Designing a minibinder against urease accessory protein UreE

The target is UreE from Hyphomicrobium: MLLIDRIVGDRNDPDLHHKLHEYEHRGIAVDTVRVAPSDLDRRRLRVRTEQGEDLAIALSRQERLFDGAILYLTDDKAIVLRAQEQRWLRIVPNTKRDAVELGYLVGNLHWRVRFEDEHILVSLDGPVETYIARIEPMLHDGRVTAEEVQ

The binder starts as: NDEEEDEDAIEEAEFLLRIAADDDDPDEDLIEMARRVRRDARRLARRSSGRKQQQFRMIARQLRALIIRAERKRAQ

Here is the predicted structure of the unmutated complex.
Amino acid sequence: MLLIDRIVGDRNDPDLHHKLHEYEHRGIAVDTVRVAPSDLDRRRLRVRTEQGEDLAIALSRQERLFDGAILYLTDDKAIVLRAQEQRWLRIVPNTKRDAVELGYLVGNLHWRVRFEDEHILVSLDGPVETYIARIEPMLHDGRVTAEEVQ
Amino acid sequence: NDEEEDEDAIEEAEFLLRIAADDDDPDEDLIEMARRVRRDARRLARRSSGRKQQQFRMIARQLRALIIRAERKRAQ
Repeated sequence: MLLIDRIVGDRNDPDLHHKLHEYEHRGIAVDTVRVAPSDLDRRRLRVRTEQGEDLAIALSRQERLFDGAILYLTDDKAIVLRAQEQRWLRIVPNTKRDAVELGYLVGNLHWRVRFEDEHILVSLDGPVETYIARIEPMLHDGRVTAEEVQ
Repeated sequence: NDEEEDEDAIEEAEFLLRIAADDDDPDEDLIEMARRVRRDARRLARRSSGRKQQQFRMIARQLRALIIRAERKRAQ
């Protein structure tokens, strides 16, 4: 297991961008760890890279994960963080009363939401099934419909 | 503030204890981090009292055991 206790740099910095491009040209491994957007606020997490490296990330309070962060950089290997696209659950209430009840439910669950017209978009940071389970009574009764969108 | 520092230190120690329990081949970086986190826990214990002081002392003992186990694994 590889410990990551600091961010080496940003792949968008010109010098680092060029260096990673040279690594790819030379067949030097440029590995990737994909992190959900909600996990970018974490300073401590255990993740696996696309090439199977097991990472323990433990950053100081002064650092935050971000898309393009270089987590590991040696002459023989690089590991770069990429943020996954934000996943959403679109919930469409049937009536005005259903919309009020849905808004209260979602607020009580402390879900992060955005509003699009009369729809609620719930930010997903885990399996959609756990979110569906919490709104199942309204789904069952036909008071809302829901679909995952990206 | 002191509450945020205490909570951060506890979370860092618990994370480290958790990952080290599953690490069959700990490296020197893990051991060095554990030593640093243990020093912080001992410092925070000295400025604390009551249950919080006991918590930091317990954390420091757990990290000591972690370091000994990790050093033993590396010697094999």

Every structure here, and every verdict on binding, is computed rather than measured.

Does A to T at position 9, a site in the binder's first helix with no steady target contact, strengthen binding? Yes, predicted binding strengthens, and this variant becomes the incumbent, the design that further edits build on. T9 makes no steady contact either, so nothing local explains the gain. Elsewhere, binder I19 reaches target R46, and binder D23 and D25 hydrogen-bond to the backbone of target M1, while some packing on target A58 and R61 is lost.

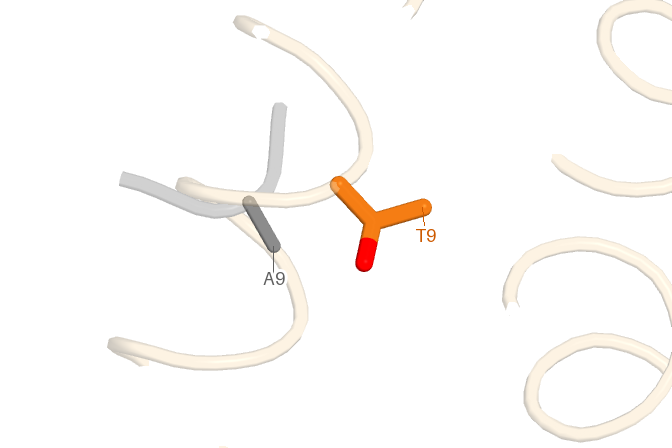
A to T at position 9, with the old side chain gray, the new one orange and no target residue near enough to appear in blue. Each close-up shows one of several predicted models, with close polar atoms joined by dashes; a bond that most other predictions lack is treated as absent in the text.

Should E to D at position 12 and D to N at position 23 be avoided, given that E12 rests against target R44 and D23 touches and hydrogen-bonds to target M1? No, together they boost predicted binding, and both are kept. D12 forms a salt bridge with R44, while N23 keeps only the packing. Binder E4 and E7 now reach target R61, and binder E11 pairs with target R43. The shorter acid may seat the helix better against these arginines, though neither edit is tested alone.

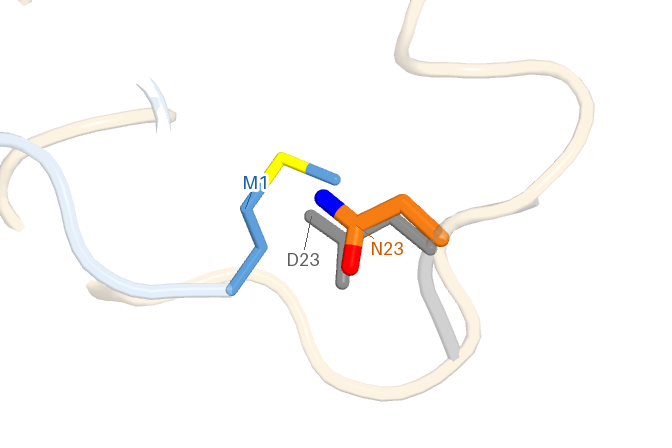
D to N at position 23, beside target M1.

Does a variant with I to L at position 19, D to R at position 25 and D to L at position 29 retain, exceed or fall short of the incumbent's binding? I19 touches target M1 and R46, D25 bonds to M1's backbone, and D29 touches target L3. The variant is predicted to fall short. L19 adds target A56 and L29 adds target D5, but R25 loses the backbone bond, and binder E4 and E7 leave target R61. The extra packing may not repay these losses.

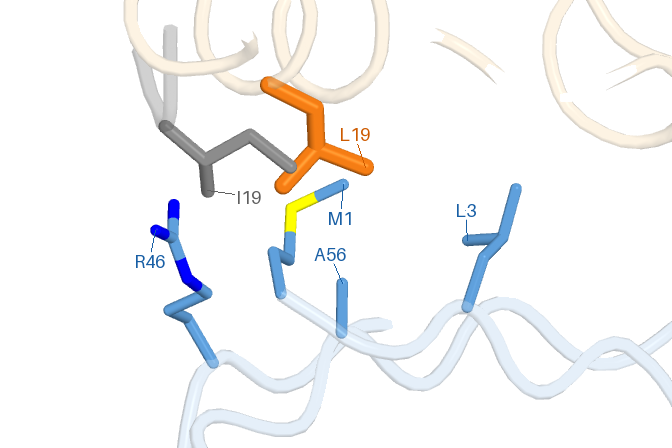
I to L at position 19, among target M1, L3, R46 and A56.

Do E to I at position 11, D to E at position 12 and D to L at position 22 strengthen binding? E11 forms salt bridges with target R43 and R44, D12 with R44, and D22 with target R46. No, predicted binding gets much weaker, with no reliable placement of the binder. Earlier designs accommodate E12, so suspicion falls on the hydrophobic replacements, which cannot pair with arginine's charge.

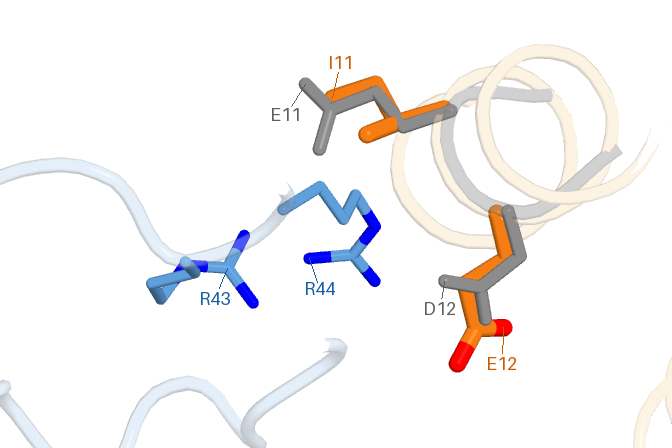
E to I at position 11 and D to E at position 12, overlaid on the incumbent's pose by target R43 and R44.

Should L to T at position 30, where leucine lies against target M1 and L3, be avoided? Yes, predicted binding drops sharply. T30 only grazes L3, and other contacts with target M1 and R46 disappear. Threonine is probably too short and polar to cover this hydrophobic patch.

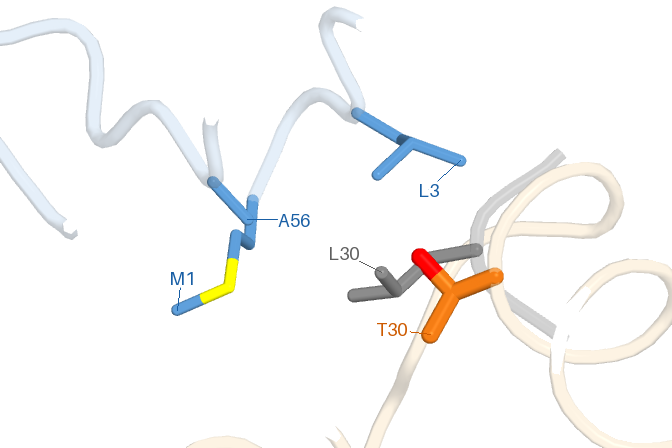
L to T at position 30, near target M1, L3 and A56.

With M to V at position 33, where methionine spans target L3 and A58, does binding match, exceed or fall short of the incumbent's? It falls far short in the prediction. V33 keeps L3 but loses A58, suggesting that this position needs reach as well as hydrophobicity.

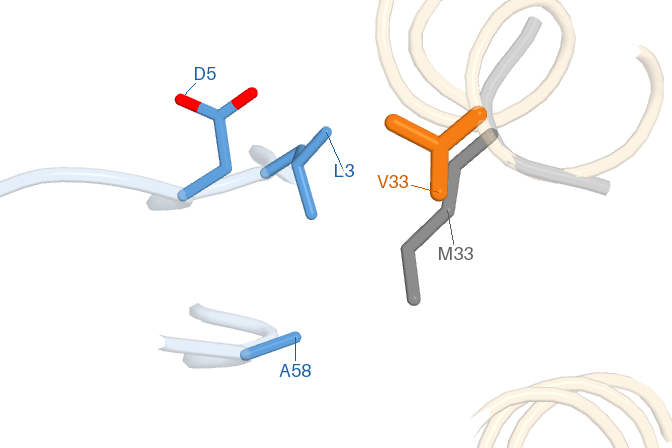
M to V at position 33, near target L3, D5 and A58.

Do D to G at position 8, D to L at position 22 and D to E at position 27 strengthen binding? D8 pairs with target R43 and R61, D22 pairs with target R46, and D27 holds target M1 and L2. No, modelled binding is far weaker, and no dependable complex emerges. Lost salt bridges and a helix-loosening glycine are plausible causes, but cannot be separated.

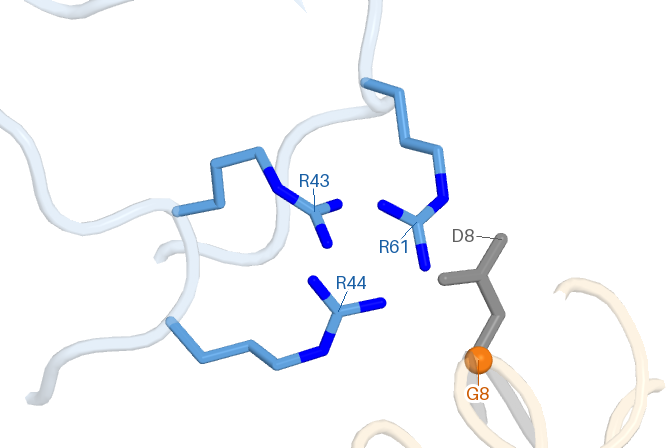
D to G at position 8, overlaid on the incumbent's pose by target R43, R44 and R61.

Should D to Q at position 12 and D to W at position 27 be avoided? D12 pairs with target R44, while D27 shares a backbone hydrogen bond with target M1 and touches target L2. Yes, predicted binding drops steeply. Q12 hydrogen-bonds to R44 and the backbone of target A58, W27 merely leans on M1, and salt bridges to target R61 vanish. Poorer charge pairing and a looser loop may both contribute.

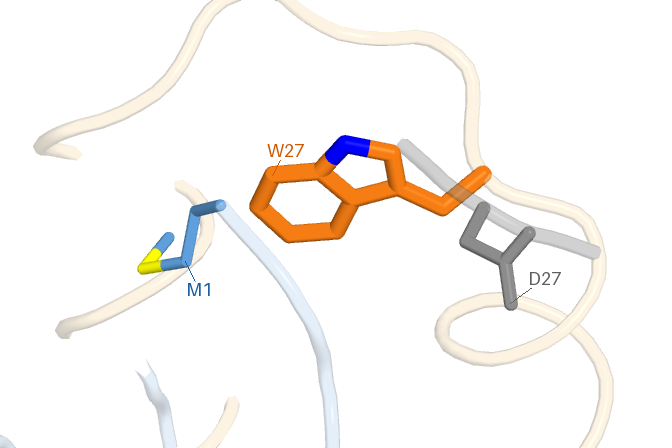
D to W at position 27, beside target M1, with the incumbent overlaid on the variant's pose.

Does a variant with E to K at position 11, F to K at position 15 and D to E at position 22 retain, exceed or fall short of the incumbent's binding? The acids pair with target R43, R44 and R46, and F15 covers target R44, L45, A56, I57 and A58. It is predicted to fall far short, leaving the binder's placement uncertain. The lysines probably repel the arginines, and K15 is a poor substitute for a broad ring.

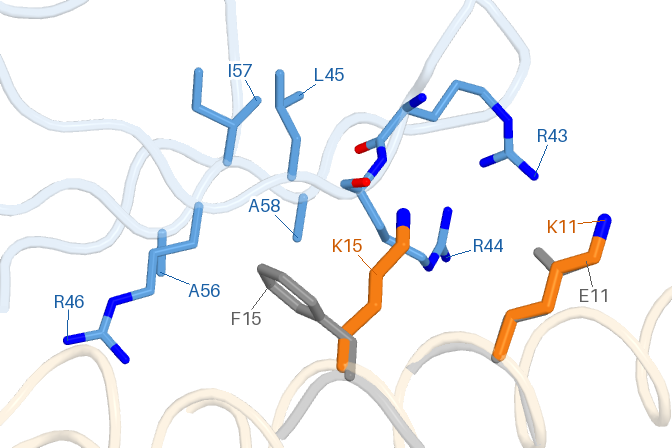
F to K at position 15 and E to K at position 11, overlaid on the incumbent's pose by target R43 to R46 and A56 to A58.

Do D to E at position 12, F to E at position 15 and D to R at position 27 strengthen binding? D12 pairs with target R44, F15 lies across the target's strands, and D27 holds target M1 and L2. No, computed binding is much weaker, without a convincing docked arrangement. One likely cost is placing a charge against the nonpolar surface that the ring covers.

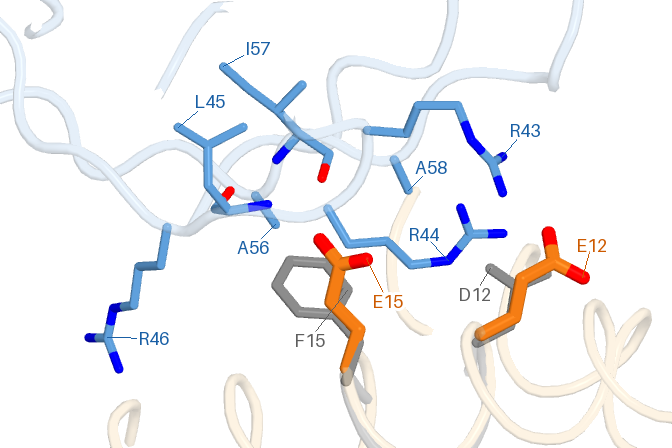
F to E at position 15 and D to E at position 12, overlaid on the incumbent's pose by target R43 to R46 and A56 to A58.

Should E to V at position 4, D to G at position 25 and D to N at position 27 be avoided? E4 touches target R61, and both loop aspartates bond backbone to backbone with target M1. Yes, predicted binding drops heavily. V4 still touches R61 and N27 bonds to M1's backbone, but N27 leaves target L2, G25 loses steady contact, and binder L30 slips off M1. The loop's shape may be disturbed.

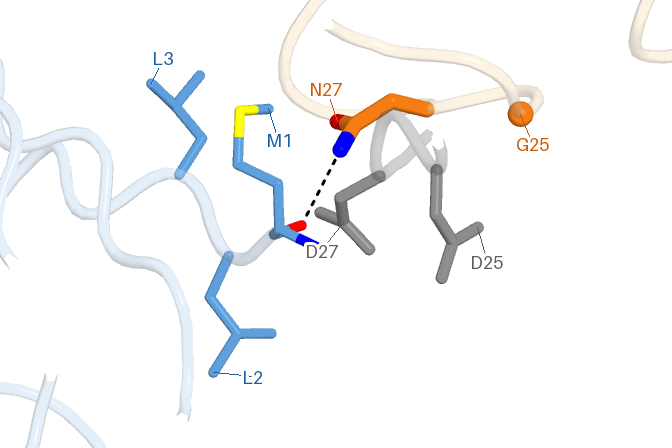
D to N at position 27 and D to G at position 25, near target M1, L2 and L3.

With I to M at position 19, where isoleucine touches target M1 and R46, does binding match, exceed or fall short of the incumbent's? It is expected to fall short. M19 keeps both partners and adds target A56, so the contacts do not explain the decline.

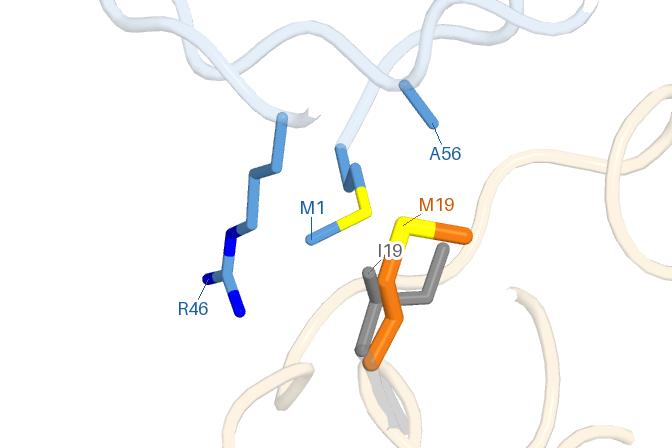
I to M at position 19, among target M1, R46 and A56.

Does E to Q at position 7, where glutamate forms a salt bridge with target R61, strengthen binding? No, predicted binding stays about the same, and the edit is not kept. Q7 only brushes R61, while binder D8 gains a backbone hydrogen bond with target R44. The bridge seems dispensable, perhaps because D8 also pairs with R61.

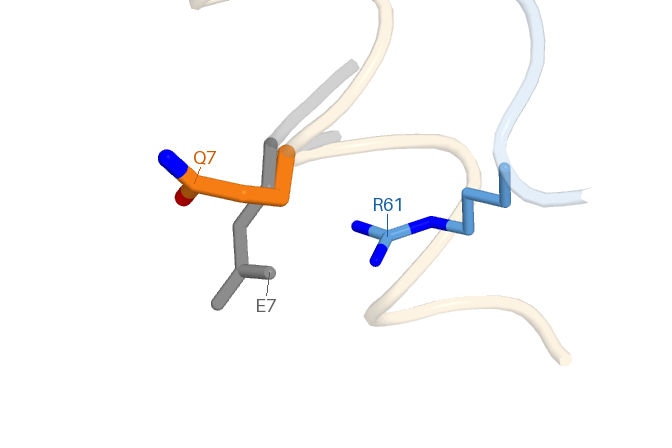
E to Q at position 7, beside target R61.

Should E to K at position 11 and N to L at position 23 be avoided, given that E11 pairs with target R43 and R44 and N23 touches target M1? Yes, modelled binding drops greatly, and the binder has no trustworthy placement. Charge reversal beside the arginines is the likelier cause, although L23 may contribute.

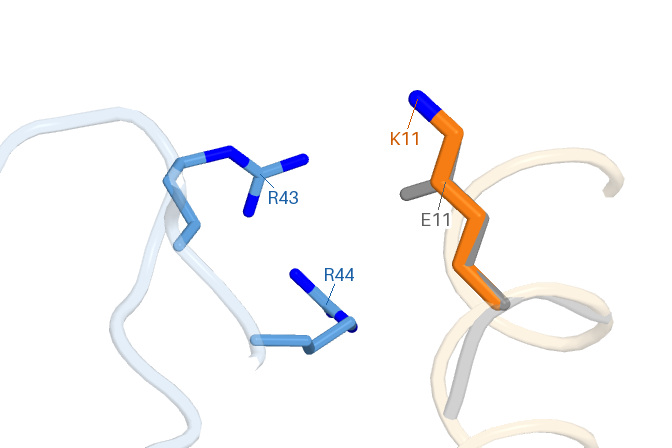
E to K at position 11, overlaid on the incumbent's pose by target R43 and R44.

Does a variant with D to N at position 29, L to M at position 30 and M to F at position 33 retain, exceed or fall short of the incumbent's binding? All the old residues touch target L3, with L30 also on target M1 and M33 on target A58. It exceeds it in the prediction, and all three edits carry forward. N29 hydrogen-bonds to target D5 and L3's backbone, M30 and F33 keep their predecessors' partners, and F33 adds D5. Binder R36 also pairs with D5, though some contacts with target R43 and R46 lapse. Removing an acid near D5 and enlarging the hydrophobic cover may both help.

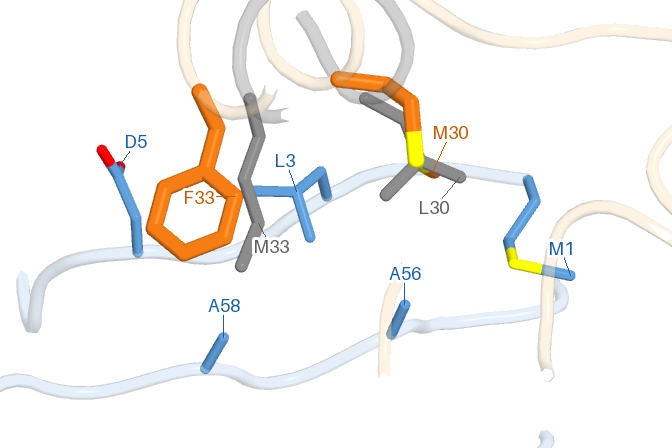
L to M at position 30 and M to F at position 33, near target M1, L3, D5 and A58.

Do D to G at position 12, N to Y at position 23 and N to D at position 29 strengthen binding? D12 pairs with target R44, N23 touches target M1, and N29 bonds to target L3 and D5. No, predicted binding is far weaker, with no reliable complex. Earlier incumbents tolerate D29, so glycine's lost charge and added flexibility, or tyrosine's bulk, may matter more.

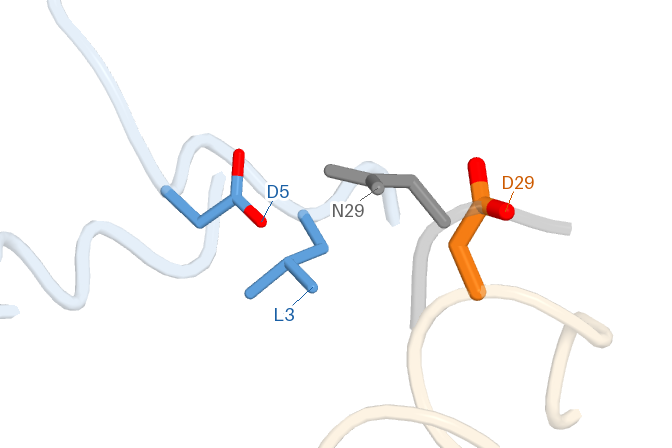
N to D at position 29, near target L3 and D5.

Should F to L at position 15, where the ring covers target R44, L45 and A56 to A58, be avoided? Yes, predicted binding drops sharply. L15 only skims R44, I57 and A58, and binder E11 loses hold of R44. This lone edit suggests that a smaller hydrophobic side chain cannot span the strands as phenylalanine does.

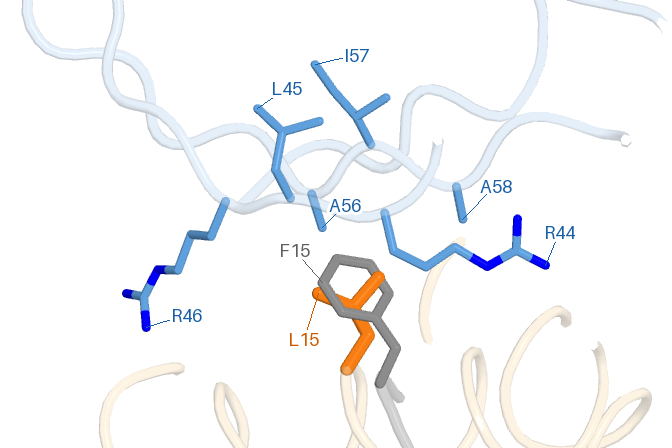
F to L at position 15, facing target R44 to R46 and A56 to A58.

With E to L at position 7 and D to N at position 22, replacing the salt-bridge partners of target R61 and R46 respectively, does binding match, exceed or fall short of the incumbent's? Predicted binding roughly matches it, and the incumbent stays. L7 has no steady contact, while N22 makes a backbone hydrogen bond with R46. Neither charge appears essential.

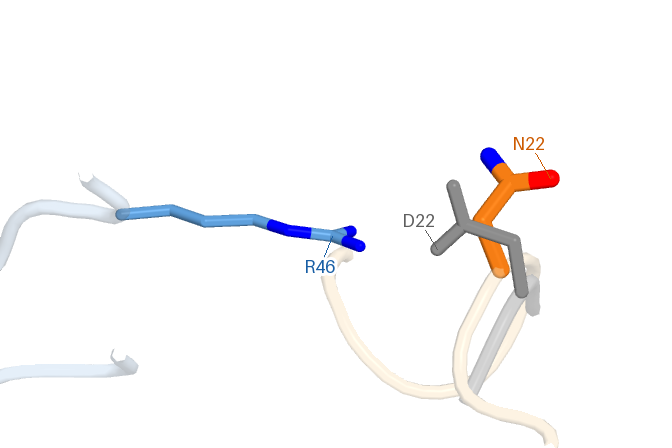
D to N at position 22, beside target R46.

Do E to R at position 4 and F to L at position 15 strengthen binding, given that E4 touches target R61 and F15 spans the target's strands? No, computed binding is much weaker, and the binder cannot be placed with confidence. L15 is already costly alone, and R4 may add repulsion from R61.

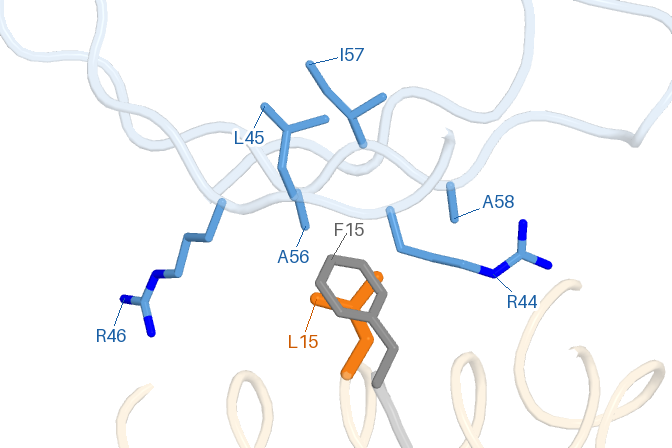
F to L at position 15, near target R44 to R46 and A56 to A58.

The best design carries T9, D12, N23, N29, M30 and F33. Its interface is confidently modelled, and it is predicted to bind far better than the start: NDEEEDEDTIEDAEFLLRIAADNDDPDENMIEFARRVRRDARRLARRSSGRKQQQFRMIARQLRALIIRAERKRAQ

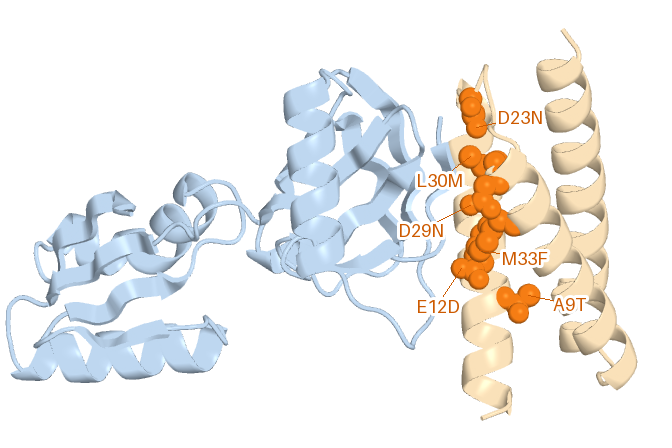
The final complex, with the target pale blue, the binder pale orange and side chains that differ from the start as orange spheres.

What does this target want from a binder? The predictions favor large hydrophobic side chains at the center: phenylalanine at position 15 across the target's strands, methionine or leucine at 30 against target M1 and L3, and phenylalanine or methionine at 33 reaching target A58. Isoleucine is preferred at 19, and threonine at 9 helps for unclear reasons.

Around that center, they favor acids at binder positions 8, 11 and 12 facing target R43, R44 and R61, a loop whose D25 and D27 hold the backbone of target M1, and binder N29 and R36 beside target D5. These preferences rest on modelled contacts and combined edits. The charges at binder positions 7 and 22 look optional, although both variants with leucine at 22 fare badly. The predictions argue against shrinking positions 15, 30 or 33, putting positive charge opposite the arginines, and disturbing the loop's backbone bonds.